Scientist: What kind of surface does the binder cover?

Colleague: A largely hydrophobic patch of loops and neighbouring strands on a DUF2846 domain-containing protein from Marinagarivorans algicola. The 63-residue minibinder lays two helices across it.

Scientist: This is the target: MKYLYILFLSAALMACSTTPKNAKTFTDTAIGVPDDKRAVIILYRKTVPPLAYSVKALVDGNLVAKLPNKSFTWLYVEPGEHEVKFSWPVFALMLGQKKKVTVEAGRYYFFELGGDMNYAIGTAYITHSVSAGTYQVKADDVRACCKYIRAN

And this is the starting binder: GPTLREQLAVADEFIEATEEAIGEDDTPALRKDLAFYHVMRRGILLEMRRRGIATPADEAALQ

The predicted pose of the binder on its target:
């Protein structure tokens, strides 16, 4: 009975590892345009291990979306300091990655969850990082990789 | 930090979840992910053996 409950939970988590088939590309998504009062944050993930799991993307402690591989989301934020965090929901061993940024109205801010599989003598481990960038640096990356996941 | 037993449990969970994902859509990327977790798991088991805390079940898993 306990094992059956655990198995059902595992199956549900697996179903969240890929984007829906009808998800829109970056180009086809009506992404918010920064204005004189607001910035736009883009949060995205390419193919990043562990591949069977979605990652939680948070801004200022609030869940924005659960991102499967090859996905992005966006939100408006007010000018000032914000914290972007990518967090794995079930694994004490996999620390979340976070980055503080000070944003200005009228601009896009891109945050990428990155990660690698690392082999060393007698062991293997995953590393993760958060990379910030401008529209000019990262928009082509998102266009090439990623499908839209609706923000909460 | 996490104990070796906790690390082993996570590696096993990754293997199980990845095997389920492969069952749904078998891709080279998922196969590479699975192979990586088996290397991780084996590394943890070998360290448990080195520290003298491997159980008979752990030793069987290394076979």
């Amino acid at each position: 009975m306990k094992y059956l409950y655990i198995l059902f939970l595992s199956a549900a988590l697996m179903a969240c590892s890929t984007t829906p088939k009808n998800a829109k590309t970056f180009t086809d998504t009506a992404i918010g345009v920064p204005d004189d009062k607001r910035a736009v944050i883009i949060l995205y993930r390419k193919t990043v291990p562990p591949l069977a799991y979605s990652v939680k993307a948070l801004v200022d402690g609030n869940l924005v979306a659960k991102l499967p591989n090859k996905s992005f989301t966006w939100l408006y934020v007010e000018p000032g300091e914000h914290e972007v965090k990518f967090s794995w929901p079930v694994f004490a061993l996999m620390l979340g990655q976070k980055k503080k940024v000070t944003v200005e109205a009228g601009r896009y801010y891109f945050f990428e969850l990155g990660g690698d599989m690392n082999y060393a003598i007698g062991t293997a481990y995953i590393t993760h990082s958060v990379s910030a960038g401008t529209y000019q640096v990262k928009a082509d990356d998102v266009r090439a990789c990623c499908k839209y996941i609706r923000a909460n | 930090g996490p104990t070796l037993r906790e690390q082993l449990a996570v590696a096993d969970e990754f293997i199980e979840a990845t095997e389920e994902a492969i069952g749904e859509d078998d891709t080279p990327a998922l196969r590479k992910d699975l192979a990586f977790y088996h290397v991780m798991r084996r590394g943890i088991l070998l360290e448990m053996r080195r520290r003298g805390i491997a159980t008979p079940a752990d030793e069987a898993a290394l076979q």

What is our evidence?

Colleague: Every structure and binding effect here is computed, and none is measured. Each candidate is compared with the parent, the best design so far. Substitutions are always in the binder, and the residues they touch are the target's.

Scientist: Met40, in the second helix, rests against the target's Ala124. Is predicted binding diminished by Met40 to Tyr?

Colleague: Yes, diminished, and the candidate has no reliable docking position. A rigid ring may fit poorly where flexible methionine can adapt.

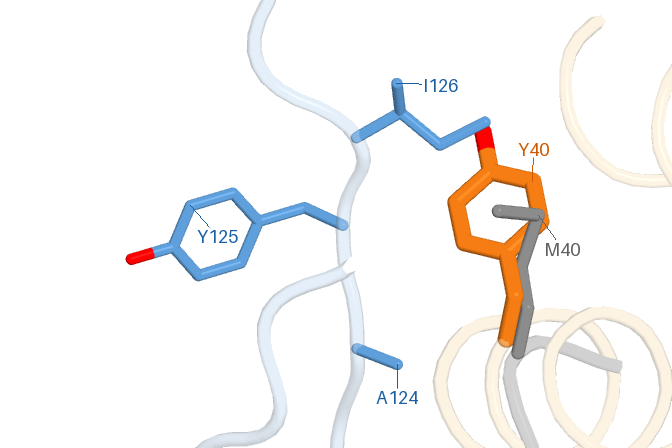
Met40 to Tyr near target Ala124, Tyr125 and Ile126, with the old side chain gray, the new orange and the target's residues blue. Here and below, any dashes link polar atoms that lie close in one sampled model; the text counts only contacts that most of the models share.

Scientist: Phe36, in the same helix, covers the strand residues Met117, Asn118, Tyr119, Ala124, Tyr125 and Ile126. How does Phe36 to Met affect the modelled bound state?

Colleague: It is greatly destabilised, with no dependable placement. Methionine is hydrophobic too, but probably cannot replace a broad, flat ring across these strands.

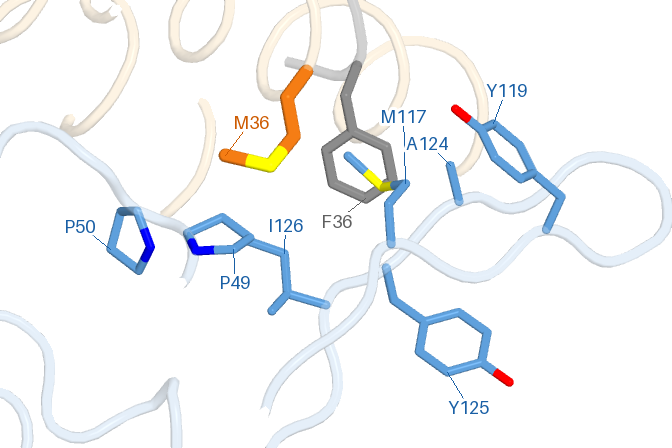
Phe36 to Met near target Met117, Tyr119 and Ile126.

Scientist: Glu20, in the first helix, has no lasting target contact. Does Glu20 to Arg favour or disfavour predicted binding?

Colleague: It favours binding, and this becomes the parent. Arginine makes no lasting contact either, so contacts don't explain the gain. It might ease repulsion along this acidic helix.

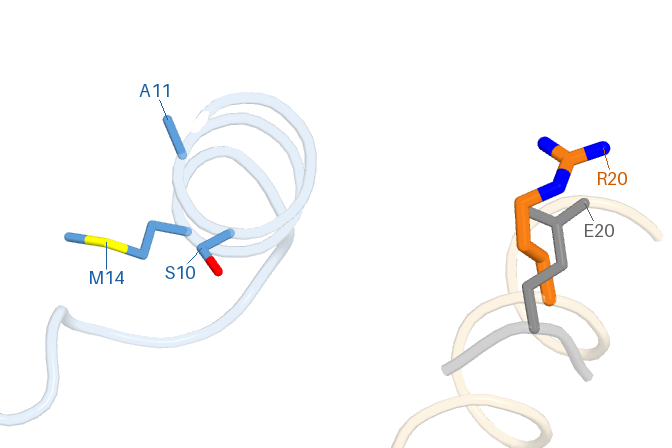
Glu20 to Arg near target Ser10, Ala11 and Met14.

Scientist: Ala17 meets Tyr53, Glu24 grazes Cys16, and Val39 meets Tyr119 and Ala124. Asp33 lies against Leu51 and Met117, hydrogen-bonding to the Leu51 backbone. Is predicted binding diminished by Ala17 to Ile, Glu24 to Val, Asp33 to Tyr and Val39 to Leu together?

Colleague: Yes, greatly, and the docking becomes uncertain. Losing the carboxylate at 33 could matter, as could crowding, but the effects can't be separated.

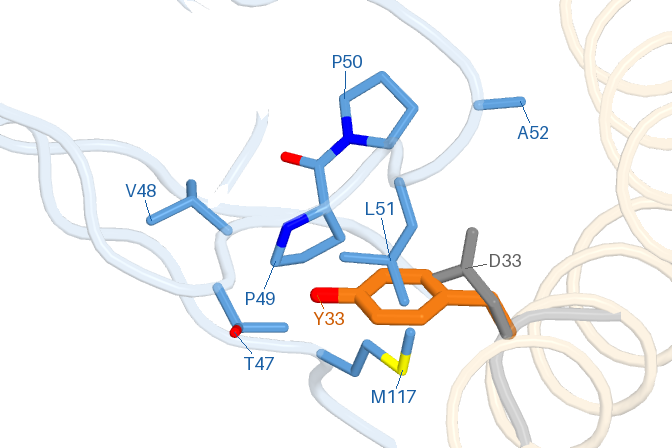
Asp33 to Tyr, overlaid on the parent's pose, near target Leu51 and Met117.

Scientist: How would you characterise Asp33 to Glu alone, at that same contact with Leu51 and Met117?

Colleague: The modelled bound state is stabilised, giving a new parent. Glutamate keeps those contacts and the hydrogen bond while reaching Pro49 and Pro50, although the binder's Tyr37 leaves Pro50. The extra methylene probably lets it lie along the loop while still accepting the bond.

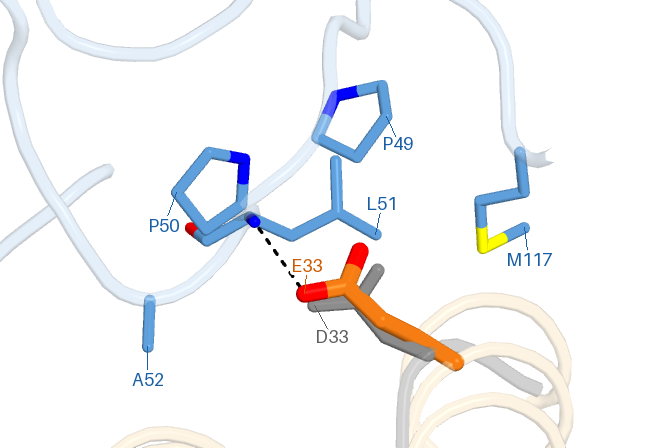
Asp33 to Glu near target Pro49, Pro50, Leu51 and Met117.

Scientist: Glu13 hydrogen-bonds to Tyr53, Leu30 touches Leu51, Glu33 holds that loop, and Met40 meets Ala124. What is predicted for Glu13 to Asp, Leu30 to Ala, Glu33 to Asp and Met40 to Ile?

Colleague: They strongly disfavour binding, leaving no trustworthy pose. The set undoes the gain at 33 and shortens other contacting side chains, so lost reach is a plausible cause.

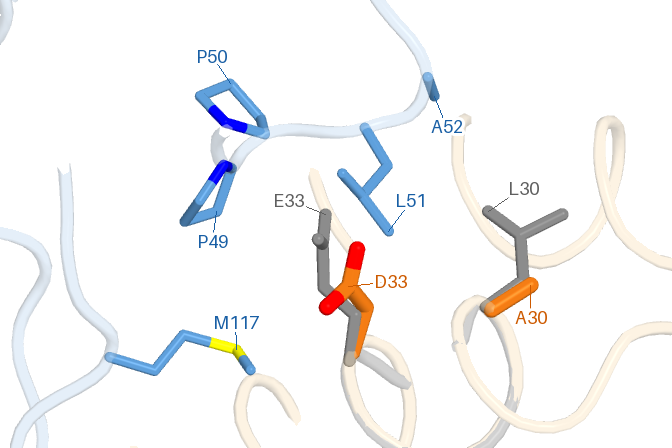
Glu33 to Asp and Leu30 to Ala, overlaid on the parent's pose, near target Pro50 and Leu51.

Scientist: Pro2, just before the first helix, touches Met94, and Phe14 meets Tyr53, Phe91 and Leu95. Is predicted binding diminished by Pro2 to Arg and Phe14 to Ile, with Glu13 to Phe and Glu33 to Met at the hydrogen-bonding positions?

Colleague: Yes, severely, and no pose is convincing. Both carboxylates go, along with the ring at 14, and any of those losses could contribute.

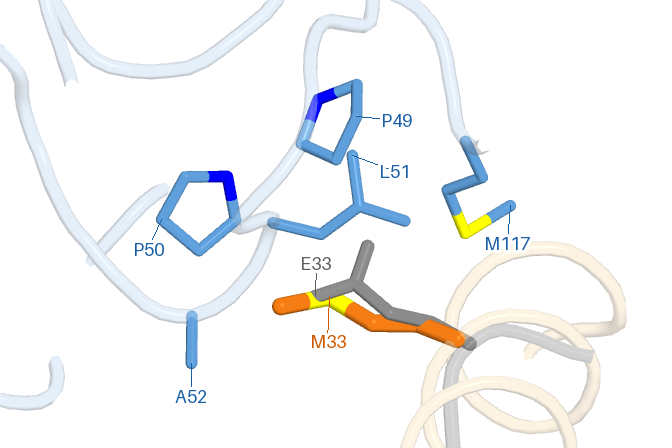
Glu33 to Met, overlaid on the parent's pose, near target Pro50, Leu51 and Met117.

Scientist: Glu16 makes no persistent target contact. What does Glu16 to Asp do to the modelled bound state?

Colleague: It is essentially unaltered, so the parent stays. Aspartate keeps the charge and likewise stays clear of the target.

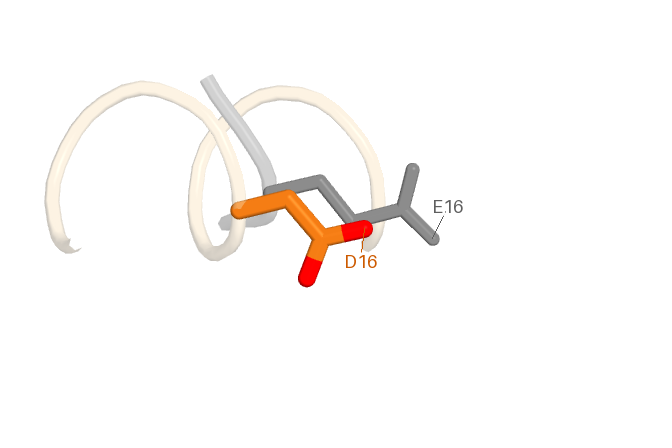
Glu16 to Asp, with no target residue close enough to draw.

Scientist: Glu24 now skims Ala15, Ala29 skims Leu51, and Tyr37 rests against Ile126. Does combining Glu16 to Asp with Glu24 to Arg, Ala29 to Asp and Tyr37 to Val favour or disfavour predicted binding?

Colleague: It favours binding, and all four enter the parent. Arg24 brushes Ser17, Asp29 brushes Thr47 and Leu51, and Asp16 and Val37 make no lasting contact. Elsewhere, Phe14 reaches Ile126, Val39 meets Ala124, and Glu33 loses Pro49 but gains a hydrogen bond to the Ala52 backbone. Removing tyrosine's bulk may let the helices settle, but no single substitution can be credited.

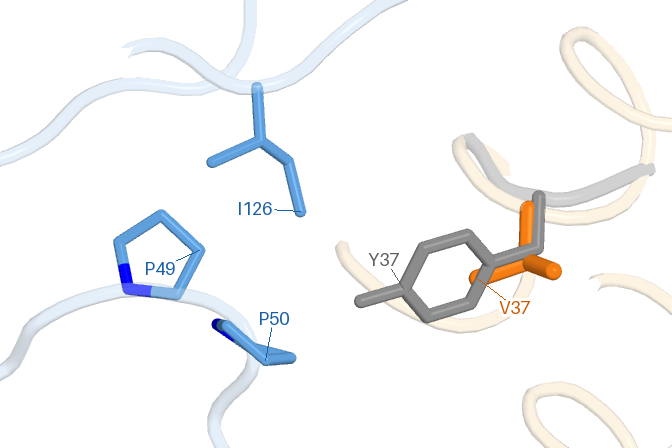
Tyr37 to Val near target Pro49, Pro50 and Ile126.

Scientist: Asp29 has that light contact with Thr47 and Leu51. Is predicted binding diminished by Asp29 to Tyr?

Colleague: Yes, diminished. Tyrosine only grazes Leu51. The binder's Val10 moves from Phe91 and Met94 to Val90 and Ala92, and Phe14 loses Phe91. Bulk at this edge may disturb the first helix's seating.

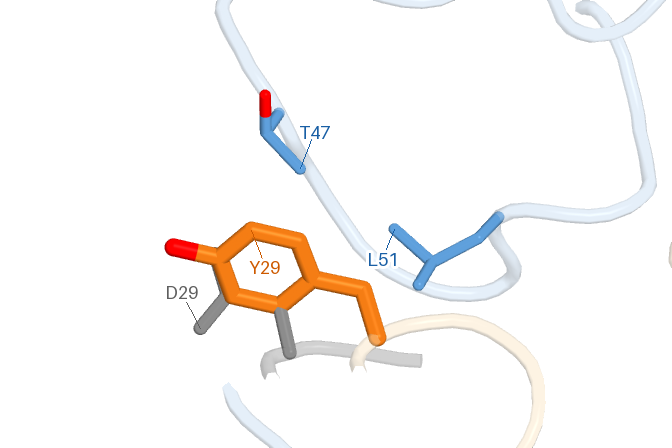
Asp29 to Tyr near target Thr47 and Leu51.

Scientist: Glu13 now brushes Tyr53 and Val90, and Arg24 brushes Ser17. Val39 and Met40 share Ala124, with Val39 also on Tyr119. How do Glu13 to Met, Arg24 to Lys, Val39 to Glu and Met40 to Lys affect the modelled bound state?

Colleague: It is greatly destabilised, and the binder shifts. Met13 skims Tyr53, Lys24 loses contact, Glu39 keeps only Tyr119, and Lys40 just grazes Thr123 and Ala124. Charges probably suit this nonpolar spot poorly, though neither is tested alone.

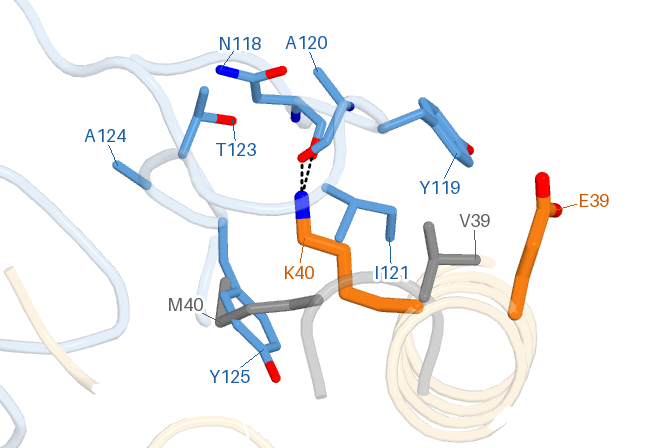
Met40 to Lys and Val39 to Glu near target Tyr119, Thr123 and Ala124.

Scientist: Take Phe36, spread across the strands from Met117 to Ile126. Does Phe36 to Asn favour or disfavour predicted binding?

Colleague: It strongly disfavours binding. Asparagine touches Met117 and hydrogen-bonds to Tyr119, but gives up Asn118 and the stretch from Ala124 to Ile126. The polar bond apparently cannot repay the lost coverage.

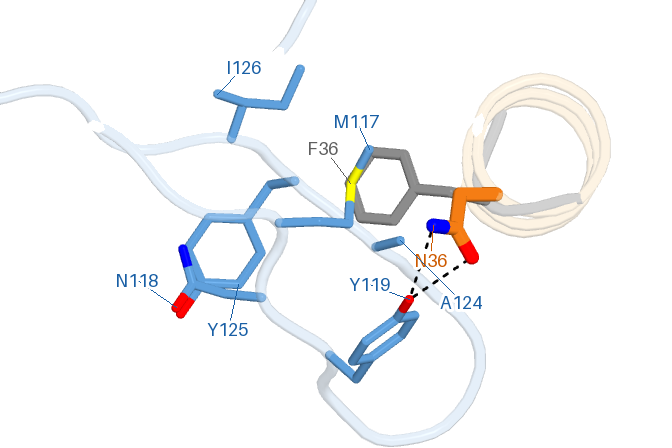
Phe36 to Asn near target Met117, Tyr119 and Ile126.

Scientist: Ala21 meets Ala52, Asp29 skims Thr47 and Leu51, Lys32 skims Met117 and Tyr119, and Glu33 bonds to the loop backbone. Is predicted binding diminished by Ala21 to Tyr, Asp29 to Trp, Lys32 to Phe and Glu33 to Tyr?

Colleague: Yes, greatly, with no settled pose. So many rings may crowd the loop, and the carboxylate at 33 is gone too.

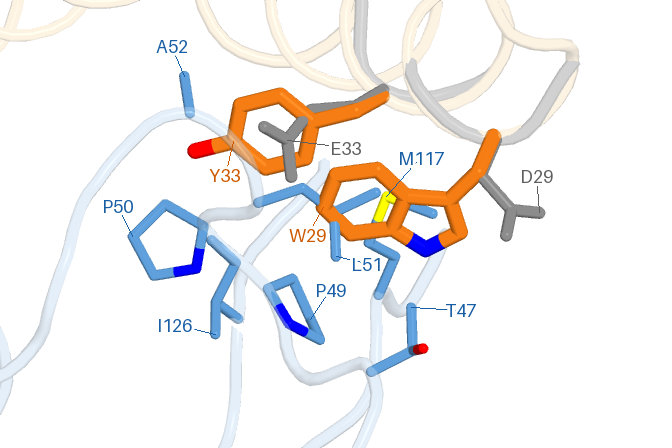
Glu33 to Tyr and Asp29 to Trp, overlaid on the parent's pose, near target Thr47, Leu51 and Ala52.

Scientist: With Ala21 on Ala52, and Arg24, Asp29 and Lys32 making their light contacts, how would you characterise Ala21 to Gln, Arg24 to Leu, Asp29 to Ala and Lys32 to Ala?

Colleague: The modelled bound state is destabilised. Gln21 keeps Ala52, Leu24 loses Ser17, Ala29 grazes only Leu51, and Ala32 only Tyr119. These small changes explain little, though the charged rim may contribute collectively.

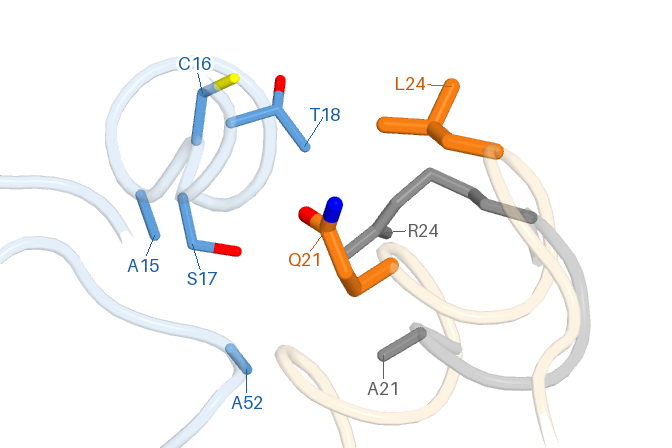
Ala21 to Gln and Arg24 to Leu near target Ser17 and Ala52.

Scientist: At the strand contact, does Phe36 to Tyr favour or disfavour predicted binding?

Colleague: It disfavours binding, though less than methionine or asparagine. Tyrosine keeps Met117, Asn118, Tyr119 and Ala124 but loses Tyr125 and Ile126. The ring probably preserves much of the fit, while the hydroxyl displaces it somewhat.

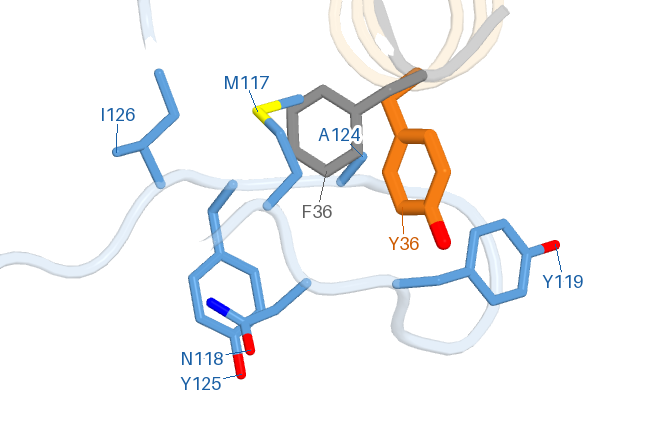
Phe36 to Tyr near target Met117, Tyr125 and Ile126.

Scientist: Gln7 touches Met94, Ala17 meets Tyr53, Phe36 covers the strands, and Gly43 skims Gly122 and Thr123. Is predicted binding diminished by Gln7 to Ile, Ala17 to Ile, Phe36 to Glu and Gly43 to Ser?

Colleague: Yes, greatly. Ile7 loses Met94, Ile17 keeps Tyr53, and Ser43 hydrogen-bonds to Thr123. Glu36 bonds to Tyr119 but covers as little as asparagine did. The missing ring is the likeliest cause, given the single substitutions there.

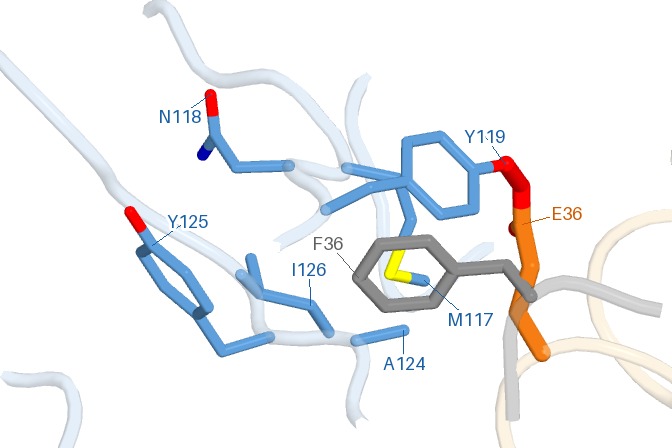
Phe36 to Glu near target Met117, Tyr119 and Ile126.

Scientist: Phe14 sits among Pro50, Tyr53, Phe91 and Ile126. What does Phe14 to Trp do to the modelled bound state?

Colleague: It is about unaltered, so the parent keeps phenylalanine. Tryptophan has the same partners, while the binder's Ala21 loses Ala52. This site seems to accept a larger ring without rewarding it.

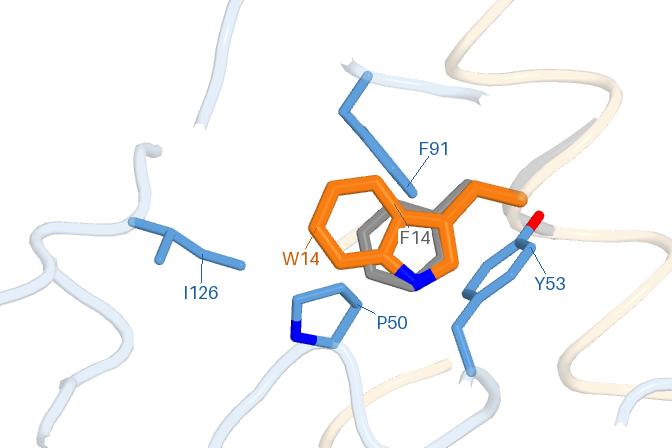
Phe14 to Trp near target Pro50, Tyr53, Phe91 and Ile126.

Scientist: Pro2 now touches Leu93, Glu13 brushes Tyr53 and Val90, Phe14 occupies that site, and Gly43 skims Gly122 and Thr123. What is predicted for Pro2 to Tyr, Glu13 to Leu, Phe14 to Tyr and Gly43 to His?

Colleague: They strongly disfavour binding. Tyr2 moves to Ala92, Leu13 skims Tyr53, Tyr14 trades Tyr53 for Met94, and His43 presses against Gly122 and Thr123. Glu33 also loses its Ala52 bond. The binder may sit less snugly, but the cause isn't isolated.

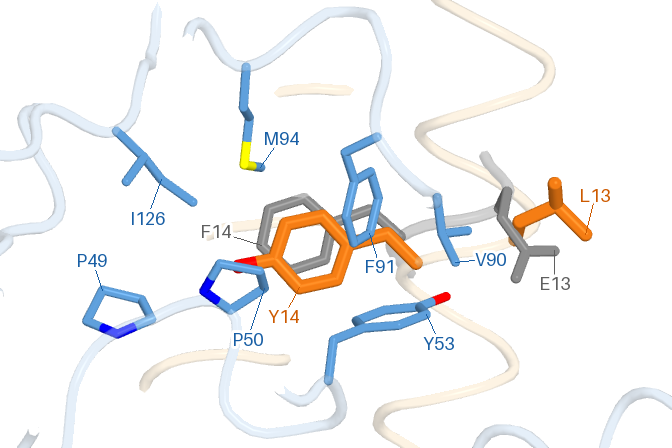
Phe14 to Tyr and Glu13 to Leu near target Tyr53, Phe91 and Met94.

Scientist: Phe14 meets Tyr53 and Phe91, Glu33 holds the loop, Phe36 covers the strands, and Met40 meets Ala124. Is predicted binding diminished by Phe14 to Val, Glu33 to Met, Phe36 to Tyr and Met40 to Ile?

Colleague: Yes, greatly, with no credible placement. Tyr36 is unfavourable alone, and losing the other ring and the backbone bonds probably compounds that.

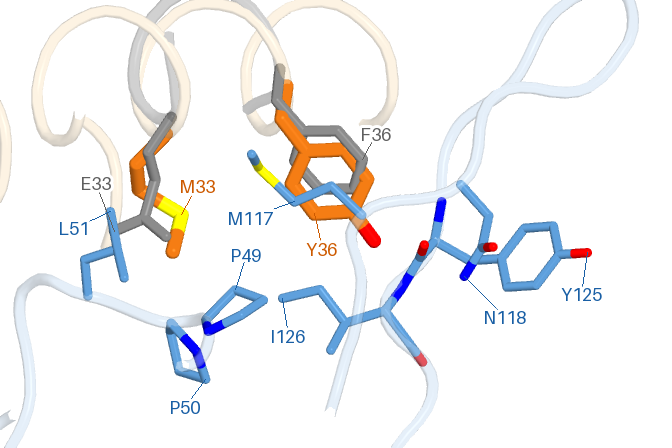
Phe36 to Tyr and Glu33 to Met, overlaid on the parent's pose, near target Leu51, Met117 and Ile126.

Scientist: Which design is best overall?

Colleague: The parent carrying Asp16, Arg20, Arg24, Asp29, Glu33 and Val37. Its predicted binding is far better than the starting design's, and its interface is confidently modelled.

Its sequence is: GPTLREQLAVADEFIDATERAIGRDDTPDLRKELAFVHVMRRGILLEMRRRGIATPADEAALQ

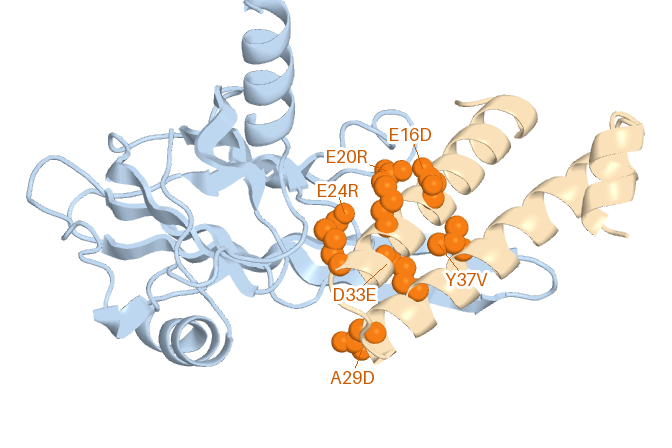
The final complex, with the target pale blue, the binder pale orange and side chains that differ from the start as orange spheres.

Scientist: So what does this target want from a binder?

Colleague: The predictions favour phenylalanine at binder position 36, across the target's strands, and phenylalanine or tryptophan at 14, among Pro50, Tyr53, Phe91 and Ile126. At 33 they favour glutamate, which hydrogen-bonds to the backbone of Leu51 and Ala52.

Around these, the favoured binder has nonpolar support from Val10, Ala17, Ala21, Leu30, Val39 and Met40. Arginine at 20 helps for unclear reasons, while the evidence for Arg24, Asp29 and Val37 comes mainly from combinations.

The predictions argue against tyrosine at 29 or 40 and, less certainly, charges at 39 and 40 or losing the carboxylate at 33. Above all, they disfavour trading Phe36's broad hydrophobic contact for a hydrogen bond.